# Substitutions in a nanobody against a WXG100 protein

An arginine, with another about one helical turn away on either side, marks a strongly charged surface on the target, a WXG100 family type VII secretion protein from Xylanimonas. The binder is a 120-residue nanobody, numbered sequentially rather than by an antibody scheme.

Target sequence: MSGKLGMNVGDVRKLGKSLKADADELDRVVRDITRTLNKTYWEGKDAQRFRNEWQGAHTKALKQVASALDTAGETARTNAEQQDQASN

Starting nanobody: EVQLAESGGGLVEPGGSLRLSCAASGRTFGIRYMGWGRQAPGKQRELVATINHKGSTDYVDSVKGRFTISRDNAKNTVYLQMNSLKPEDTAVYYCNALYSVGGIQVSESWGQGTQVTVSS

Structure prediction before any mutation:
């Protein structure tokens, strides 16, 4: 059986919460990799290039994904709230 | 649609301190990250400090312990307190924000930059 009017409100709420948690997990991953990289003895041109790419392009890409997941989670939450109010 | 206005740059001697400010305006409720980047002559811009929507901060190792990013949610403003400044901190400092523009679209804004010069 499908959900009411195109959604299962409980499941969409769980999806929203999960997406926001995944965004927070990405923040933790960025922090953990940055910390590990800074503590790792690794010198030379390849090491410097990797540190620069990590602190720049790679970290930026991961934060963009985290922002998108958080936004999608909030959209899911508000859609579920609107559907729940309309059903009552 | 987030606009960023930096201030607080200047000339300072090594060992000195500066506090940069960045006021965000426009659609500020969707901002997940704010931060500071810097660009020295002939180098690429690098993010040096970030703060997320929950107040969690990250720093590159070269400024850790000397720079502190903070935010004032009531004013939509972030600060960078820069202590123990070194000549290698000389750069144009740019405020940065990542924010939602609707649906799942994310956008990035940079400010105009403020010059920080550390010299004897």
């Amino acid at each position: 059986m499908s959900g009411k009017l195109g959604m299962n409100v409980g499941d969409v709420r769980k999806l929203g919460k999960s997406l926001k948690a995944d965004a927070d997990e990405l923040d933790r991953v960025v922090r953990d990799i940055t910390r590990t990289l800074n503590k790792t003895y690794w010198e030379g041109k390849d090491a410097q290039r990797f540190r620069n790419e990590w602190q720049g392009a790679h970290t930026k890409a991961l934060k963009q994904v985290a922002s998108a997941l958080d936004t999608a989670g909030e959209t899911a939450r508000t859609n579920a709230e609107q559907q729940d109010q309309a059903s009552n | 649609e987030v606009q960023l206005a930096e201030s607080g740059g200047g000339l300072v001697e090594p060992g000195g301190s500066l506090r940069l400010s960045c006021a965000a305006s426009g659609r500020t409720f969707g901002i997940r990250y704010m931060g500071w980047g810097r660009q020295a002559p002939g180098k690429q811009r690098e993010l040096v400090a970030t703060i997320n929507h929950k107040g969690s901060t990250d720093y590159v190792d070269s400024v850790k312990g000397r720079f502190t990013i903070s935010r004032d949610n009531a004013k939509n403003t972030v600060y960078l307190q820069m202590n123990s400044l070194k000549p290698e901190d000389t750069a144009v400092y740019y405020c940065n924000a990542l924010y939602s523009v609707g649906g799942i679209q994310v956008s990035e804004s940079w400010g105009q930059g403020t010059q920080v010069t550390v010299s004897s």

All structures and binding outcomes here are model predictions, not measurements. Each variant is made from the running best and compared with it. That is initially the starting design, which the model cannot place reliably on the target.

## D58→E

The nanobody's D58, in CDR2, has no dependable contacts to begin with. Computed binding is about the same with glutamate. E58 forms a salt bridge with target K63, but this brings no evident gain and is not kept.

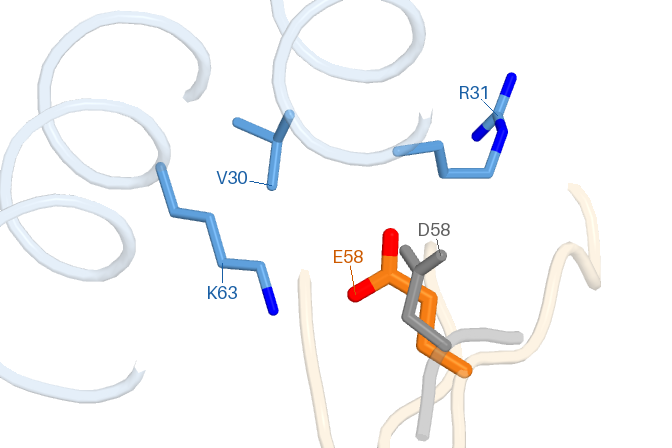
D58→E near target V30, R31 and K63, with the old side chain gray, the new one orange and target residues blue. In every panel, a dashed line is a polar contact in that particular model; the discussion ignores those that don't recur across predictions.

## G103→H

Histidine adds a ring at CDR3 residue G103, which has no known partner yet. The substitution is predicted to be neutral. The binding mode stays uncertain, and glycine remains.

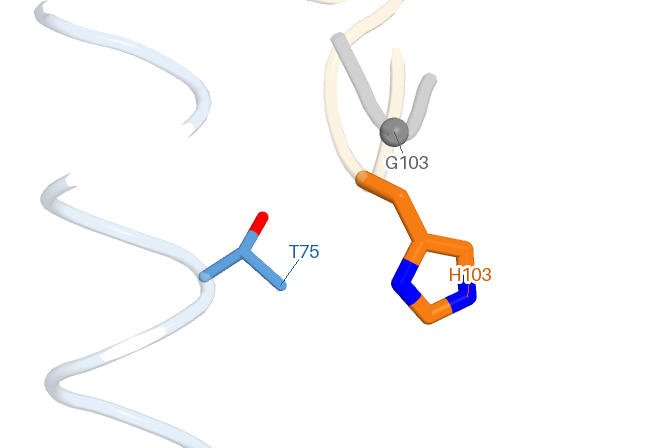
G103→H near target T75.

## S56→F

The small CDR2 residue S56, also without assignable contacts, becomes aromatic. Computed binding hardly moves. The nanobody still has no settled position, so the starting design stands.

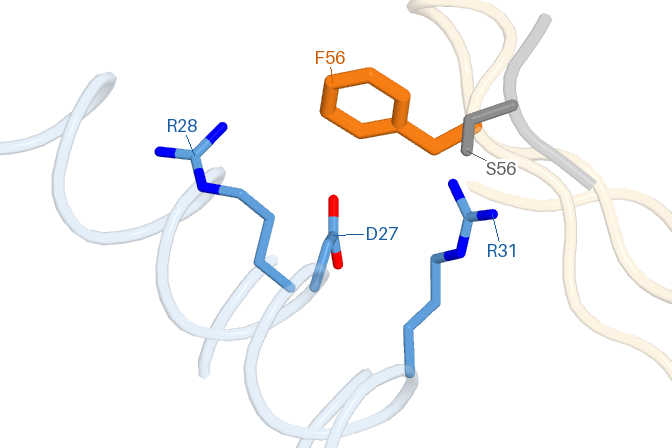
S56→F beside target D27, R28 and R31.

## V106→F

CDR3 residue V106, with no established contacts, gives way to a larger hydrophobe. This is predicted to improve binding. F106 lies against target Q64 and S67, where its broad ring probably gives the loop an anchor. The variant becomes the running best.

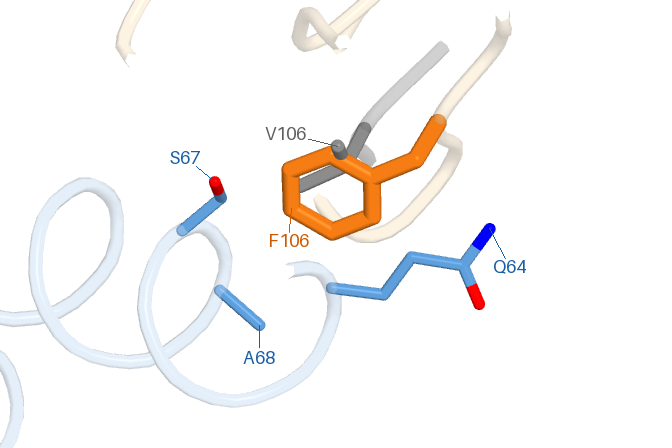
V106→F beside target Q64, S67 and A68.

## L98→I

In CDR3, L98 rests against target K63. Its isomer is predicted to be very damaging, and the model can no longer place the nanobody confidently. Isoleucine branches closer to the backbone and may fit this spot poorly. Leucine stays.

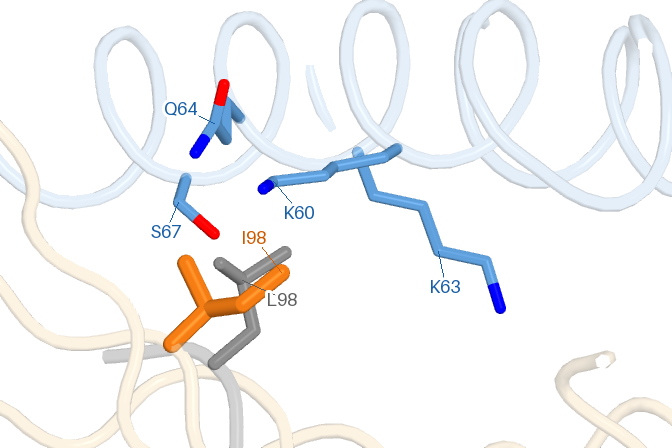
L98→I beside target K60, K63, Q64 and S67.

## G103→R

The nanobody's G103 now grazes target T71. With arginine, computed binding goes down sharply and the placement becomes unreliable. The loop may lie too near the helix for a side chain, a constraint that histidine, tried before the nanobody had a settled position, could not reveal. Glycine is retained.

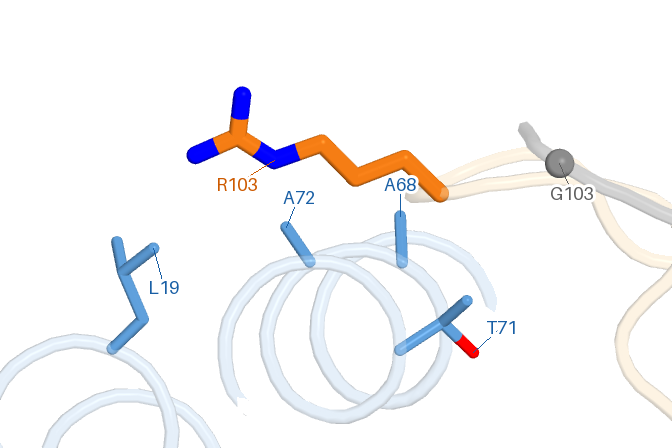
G103→R laid onto the earlier design's pose, near target L19, A68, T71 and A72.

## Y33→W

CDR1 residue Y33 hydrogen-bonds to target D27 and packs against both D27 and K63. Tryptophan is predicted to impair binding severely. No dependable binding mode remains, perhaps because the larger ring does not fit, and the variant is dropped.

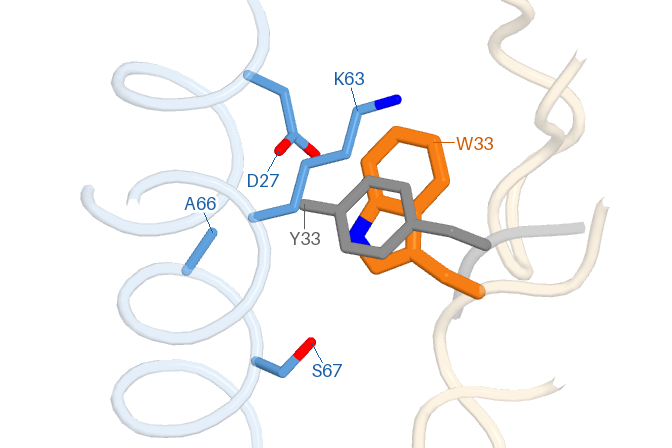
Y33→W among target D27, K63, A66 and S67.

## Y33→F

Phenylalanine keeps the nanobody's ring beside target D27 and K63 in principle, but lacks the hydroxyl. Computed binding goes down steeply, and the placement is uncertain. The hydroxyl probably contributes, since a similar ring alone is not enough. Y33 stays.

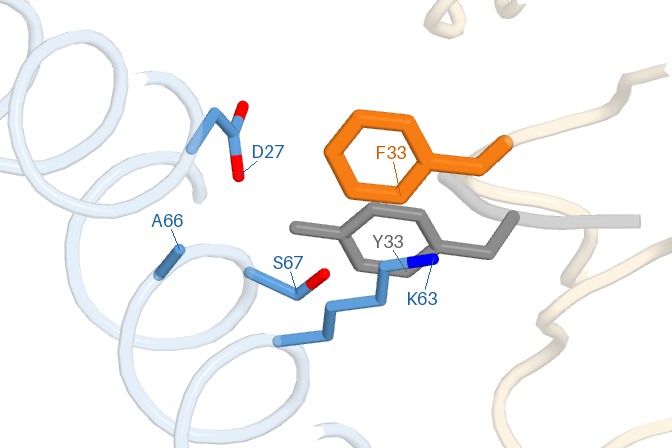
Y33→F among target D27, K63, A66 and S67.

## Y33→E

Glutamate puts a negative charge where the tyrosine meets target D27 and K63. The variant is far inferior by the computed score and has no reliable placement. Loss of the ring and repulsion from D27 could both be responsible. It is set aside.

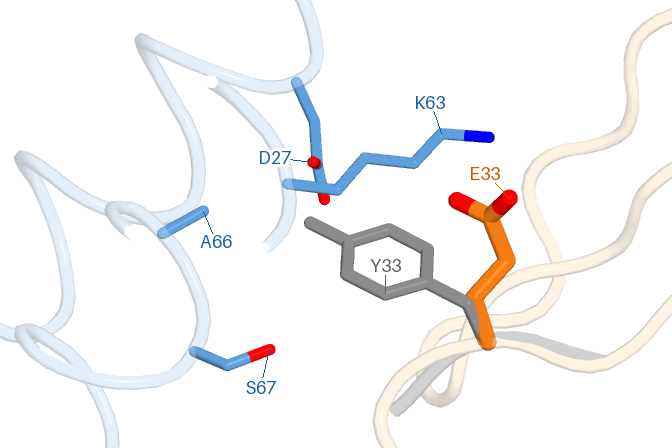
Y33→E laid onto the earlier design's pose, among target D27, K63, A66 and S67.

## S100→Y

CDR3 residue S100 makes only glancing contact with target T71. Tyrosine is predicted to diminish binding. The model loses confidence in the complex, possibly because the ring crowds the loop against the helix, and serine is kept.

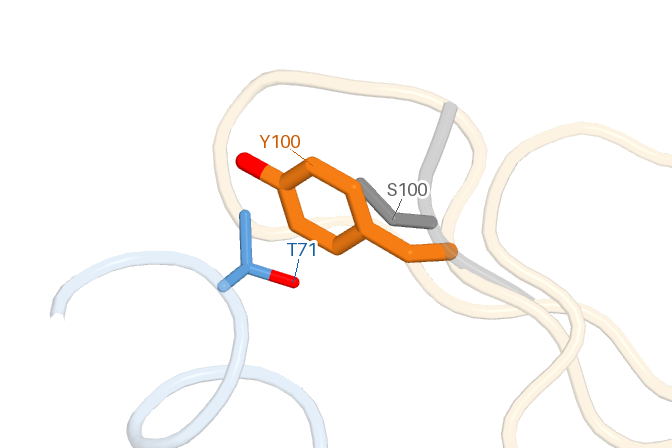
S100→Y near target T71.

## Q105→G

Q105, in CDR3, has no persistent contact with the target. Removing its side chain is predicted to be advantageous. G105 has no steady partner either, but neighbouring F106 now also packs against target K63. Extra backbone freedom may help the ring settle. This variant is the new running best.

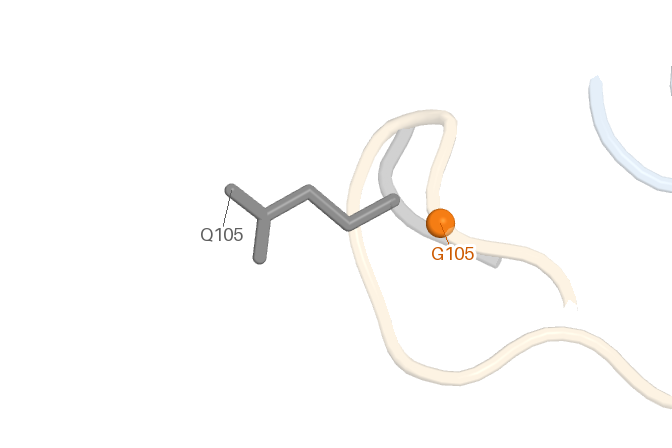
Q105→G, with no target residue close enough to be drawn.

## S56→M

The nanobody's S56 now just brushes target R31. Methionine is predicted to boost binding greatly. M56 packs against target D27, R28 and R31, while the backbone of nanobody T57 gains a hydrogen bond to R31 and nanobody D58 meets target R35.

A flexible, nonpolar chain plausibly suits the hydrocarbon stems of these arginines. Phenylalanine was tried in a design with no settled position, so the two cannot be compared directly. M56 is carried forward.

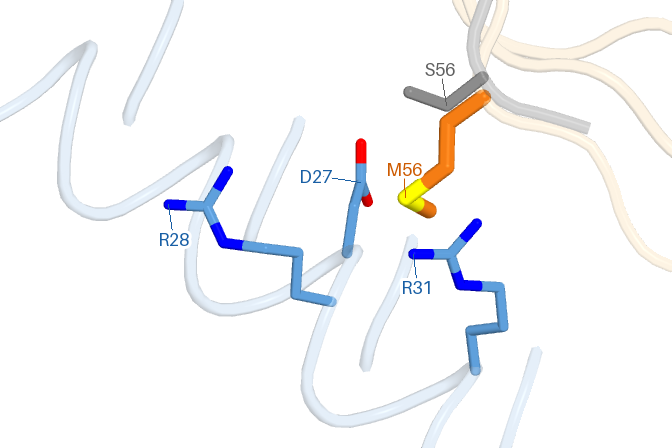
S56→M beside target D27, R28 and R31.

## L98→I with G105 and M56 present

In this background, nanobody L98 touches target K63 only lightly. Isoleucine is again predicted to be very damaging. I98 packs against target K63 and Q64, but the nanobody shifts. Its R32 gains contacts with target A23 and A66, and its D61 with N38, while its K54 loses packing on D24 and its D58 on R31 and R35. The weakened CDR2 contacts may outweigh the gains. Leucine stays.

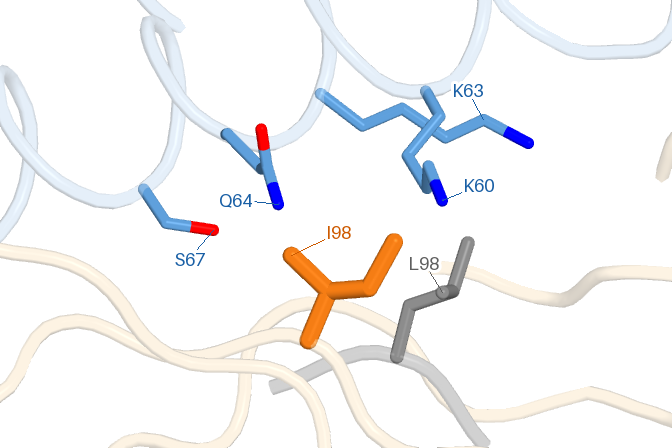
L98→I beside target K60, K63, Q64 and S67.

## Y33→H

Nanobody Y33 still hydrogen-bonds to target D27 and packs against D27 and K63. With histidine, computed binding goes down by a wide margin. Yet H33 keeps all these interactions. Nanobody R32 and L98 gain some packing, and T57 loses its hydrogen bond to target R31. The contacts do not fully explain the drop, though tyrosine's exact size and reach may matter. Y33 is retained.

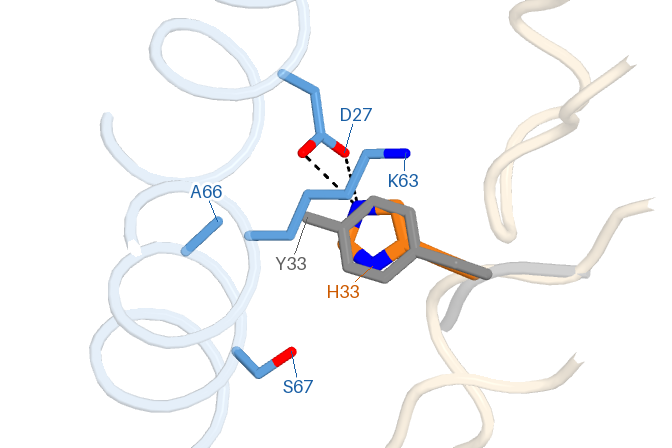
Y33→H among target D27, K63, A66 and S67.

## L98→D

Aspartate offers an opposite charge to target K63, which nanobody L98 only skims. It is predicted to impair binding, although D98 packs against K63 and forms a salt bridge with it. The nanobody moves, and its R32 trades contacts with target A23, D24 and S67 for packing on D70, while its T50 and D58 gain interactions with target R31. As with isoleucine, closer local contact may not repay the rearrangement. The running best is unchanged.

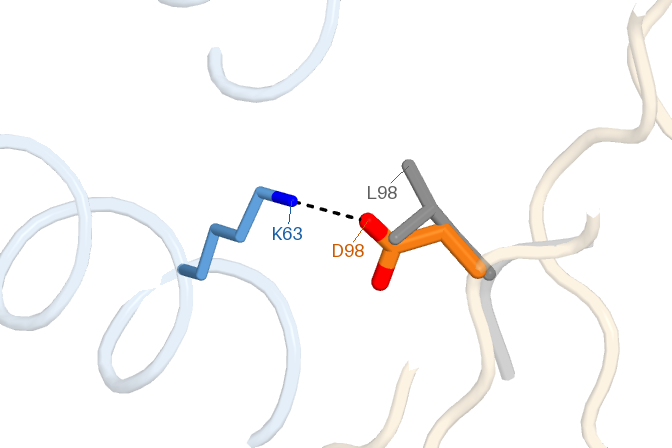
L98→D beside target K63, with the old binder laid onto the new pose.

## K54→Q

CDR2 residue K54 packs against target D24 and forms a salt bridge with it. With neutral glutamine, computed binding goes up. Q54 has only faint contact with D24, and the nanobody repositions. Its R32 gives up target A23 and D24, packs against A66, and exchanges packing on S67 for a hydrogen bond. Its F29 reaches target E74. The salt bridge may have held the nanobody in a less favorable orientation. Q54 is kept.

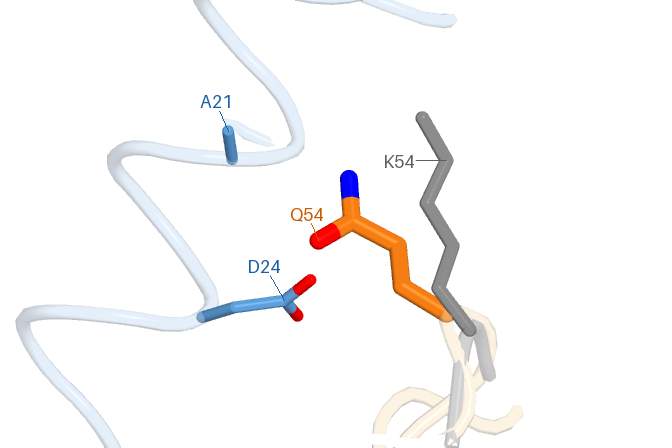
K54→Q near target A21 and D24, with the old binder laid onto the new pose.

## The resulting design

The best design overall carries K54→Q/S56→M/Q105→G/V106→F. It is predicted to bind far better than the start, with a confidently modelled interface.

Final nanobody: EVQLAESGGGLVEPGGSLRLSCAASGRTFGIRYMGWGRQAPGKQRELVATINHQGMTDYVDSVKGRFTISRDNAKNTVYLQMNSLKPEDTAVYYCNALYSVGGIGFSESWGQGTQVTVSS

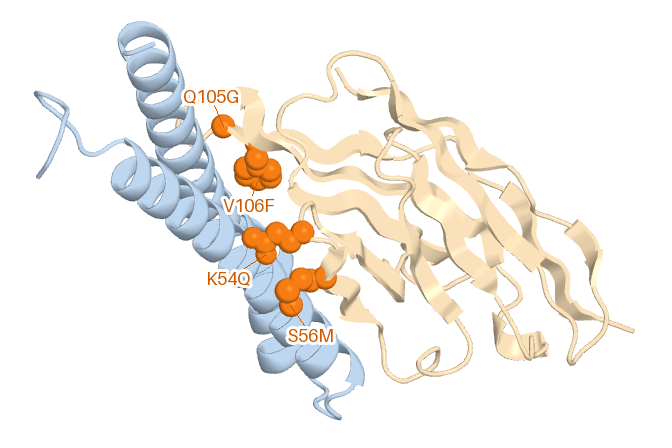
The final complex, with the target pale blue, the nanobody pale orange and side chains that differ from the start as orange spheres.

## What the target wants

The predictions favor a binder that spans two helical stretches. On the first, target R31 is the hub, contacted by nanobody Y33, L47, T50 and D58. Acidic side chains suit this basic strip: nanobody D58 pairs with target R31 and R35, and D61 with K39. Nanobody R32 links the two stretches, pairing with target D27 and touching A66, S67 and D70.

On the second stretch, the predictions favor nonpolar packing beside a compact loop. Nanobody F106 covers target K60, K63 and Q64, while L98 packs against K63 and E108 supplies its counter-charge. Nanobody S100 hydrogen-bonds to target D70. The backbone of G103 bonds to target A68 and T71, and that of G105 to S67.

In CDR2, the predictions favor glutamine over lysine at 54 and methionine over serine at 56, although M56 is not among the main contacts of the final model. They argue against bulky residues at nanobody positions 100 and 103, and against every tested replacement of Y33 or L98. Salt bridges alone are a poor guide on this charged surface, since computed binding stays level or falls with those added at positions 58 and 98, and rises when the one at 54 is removed.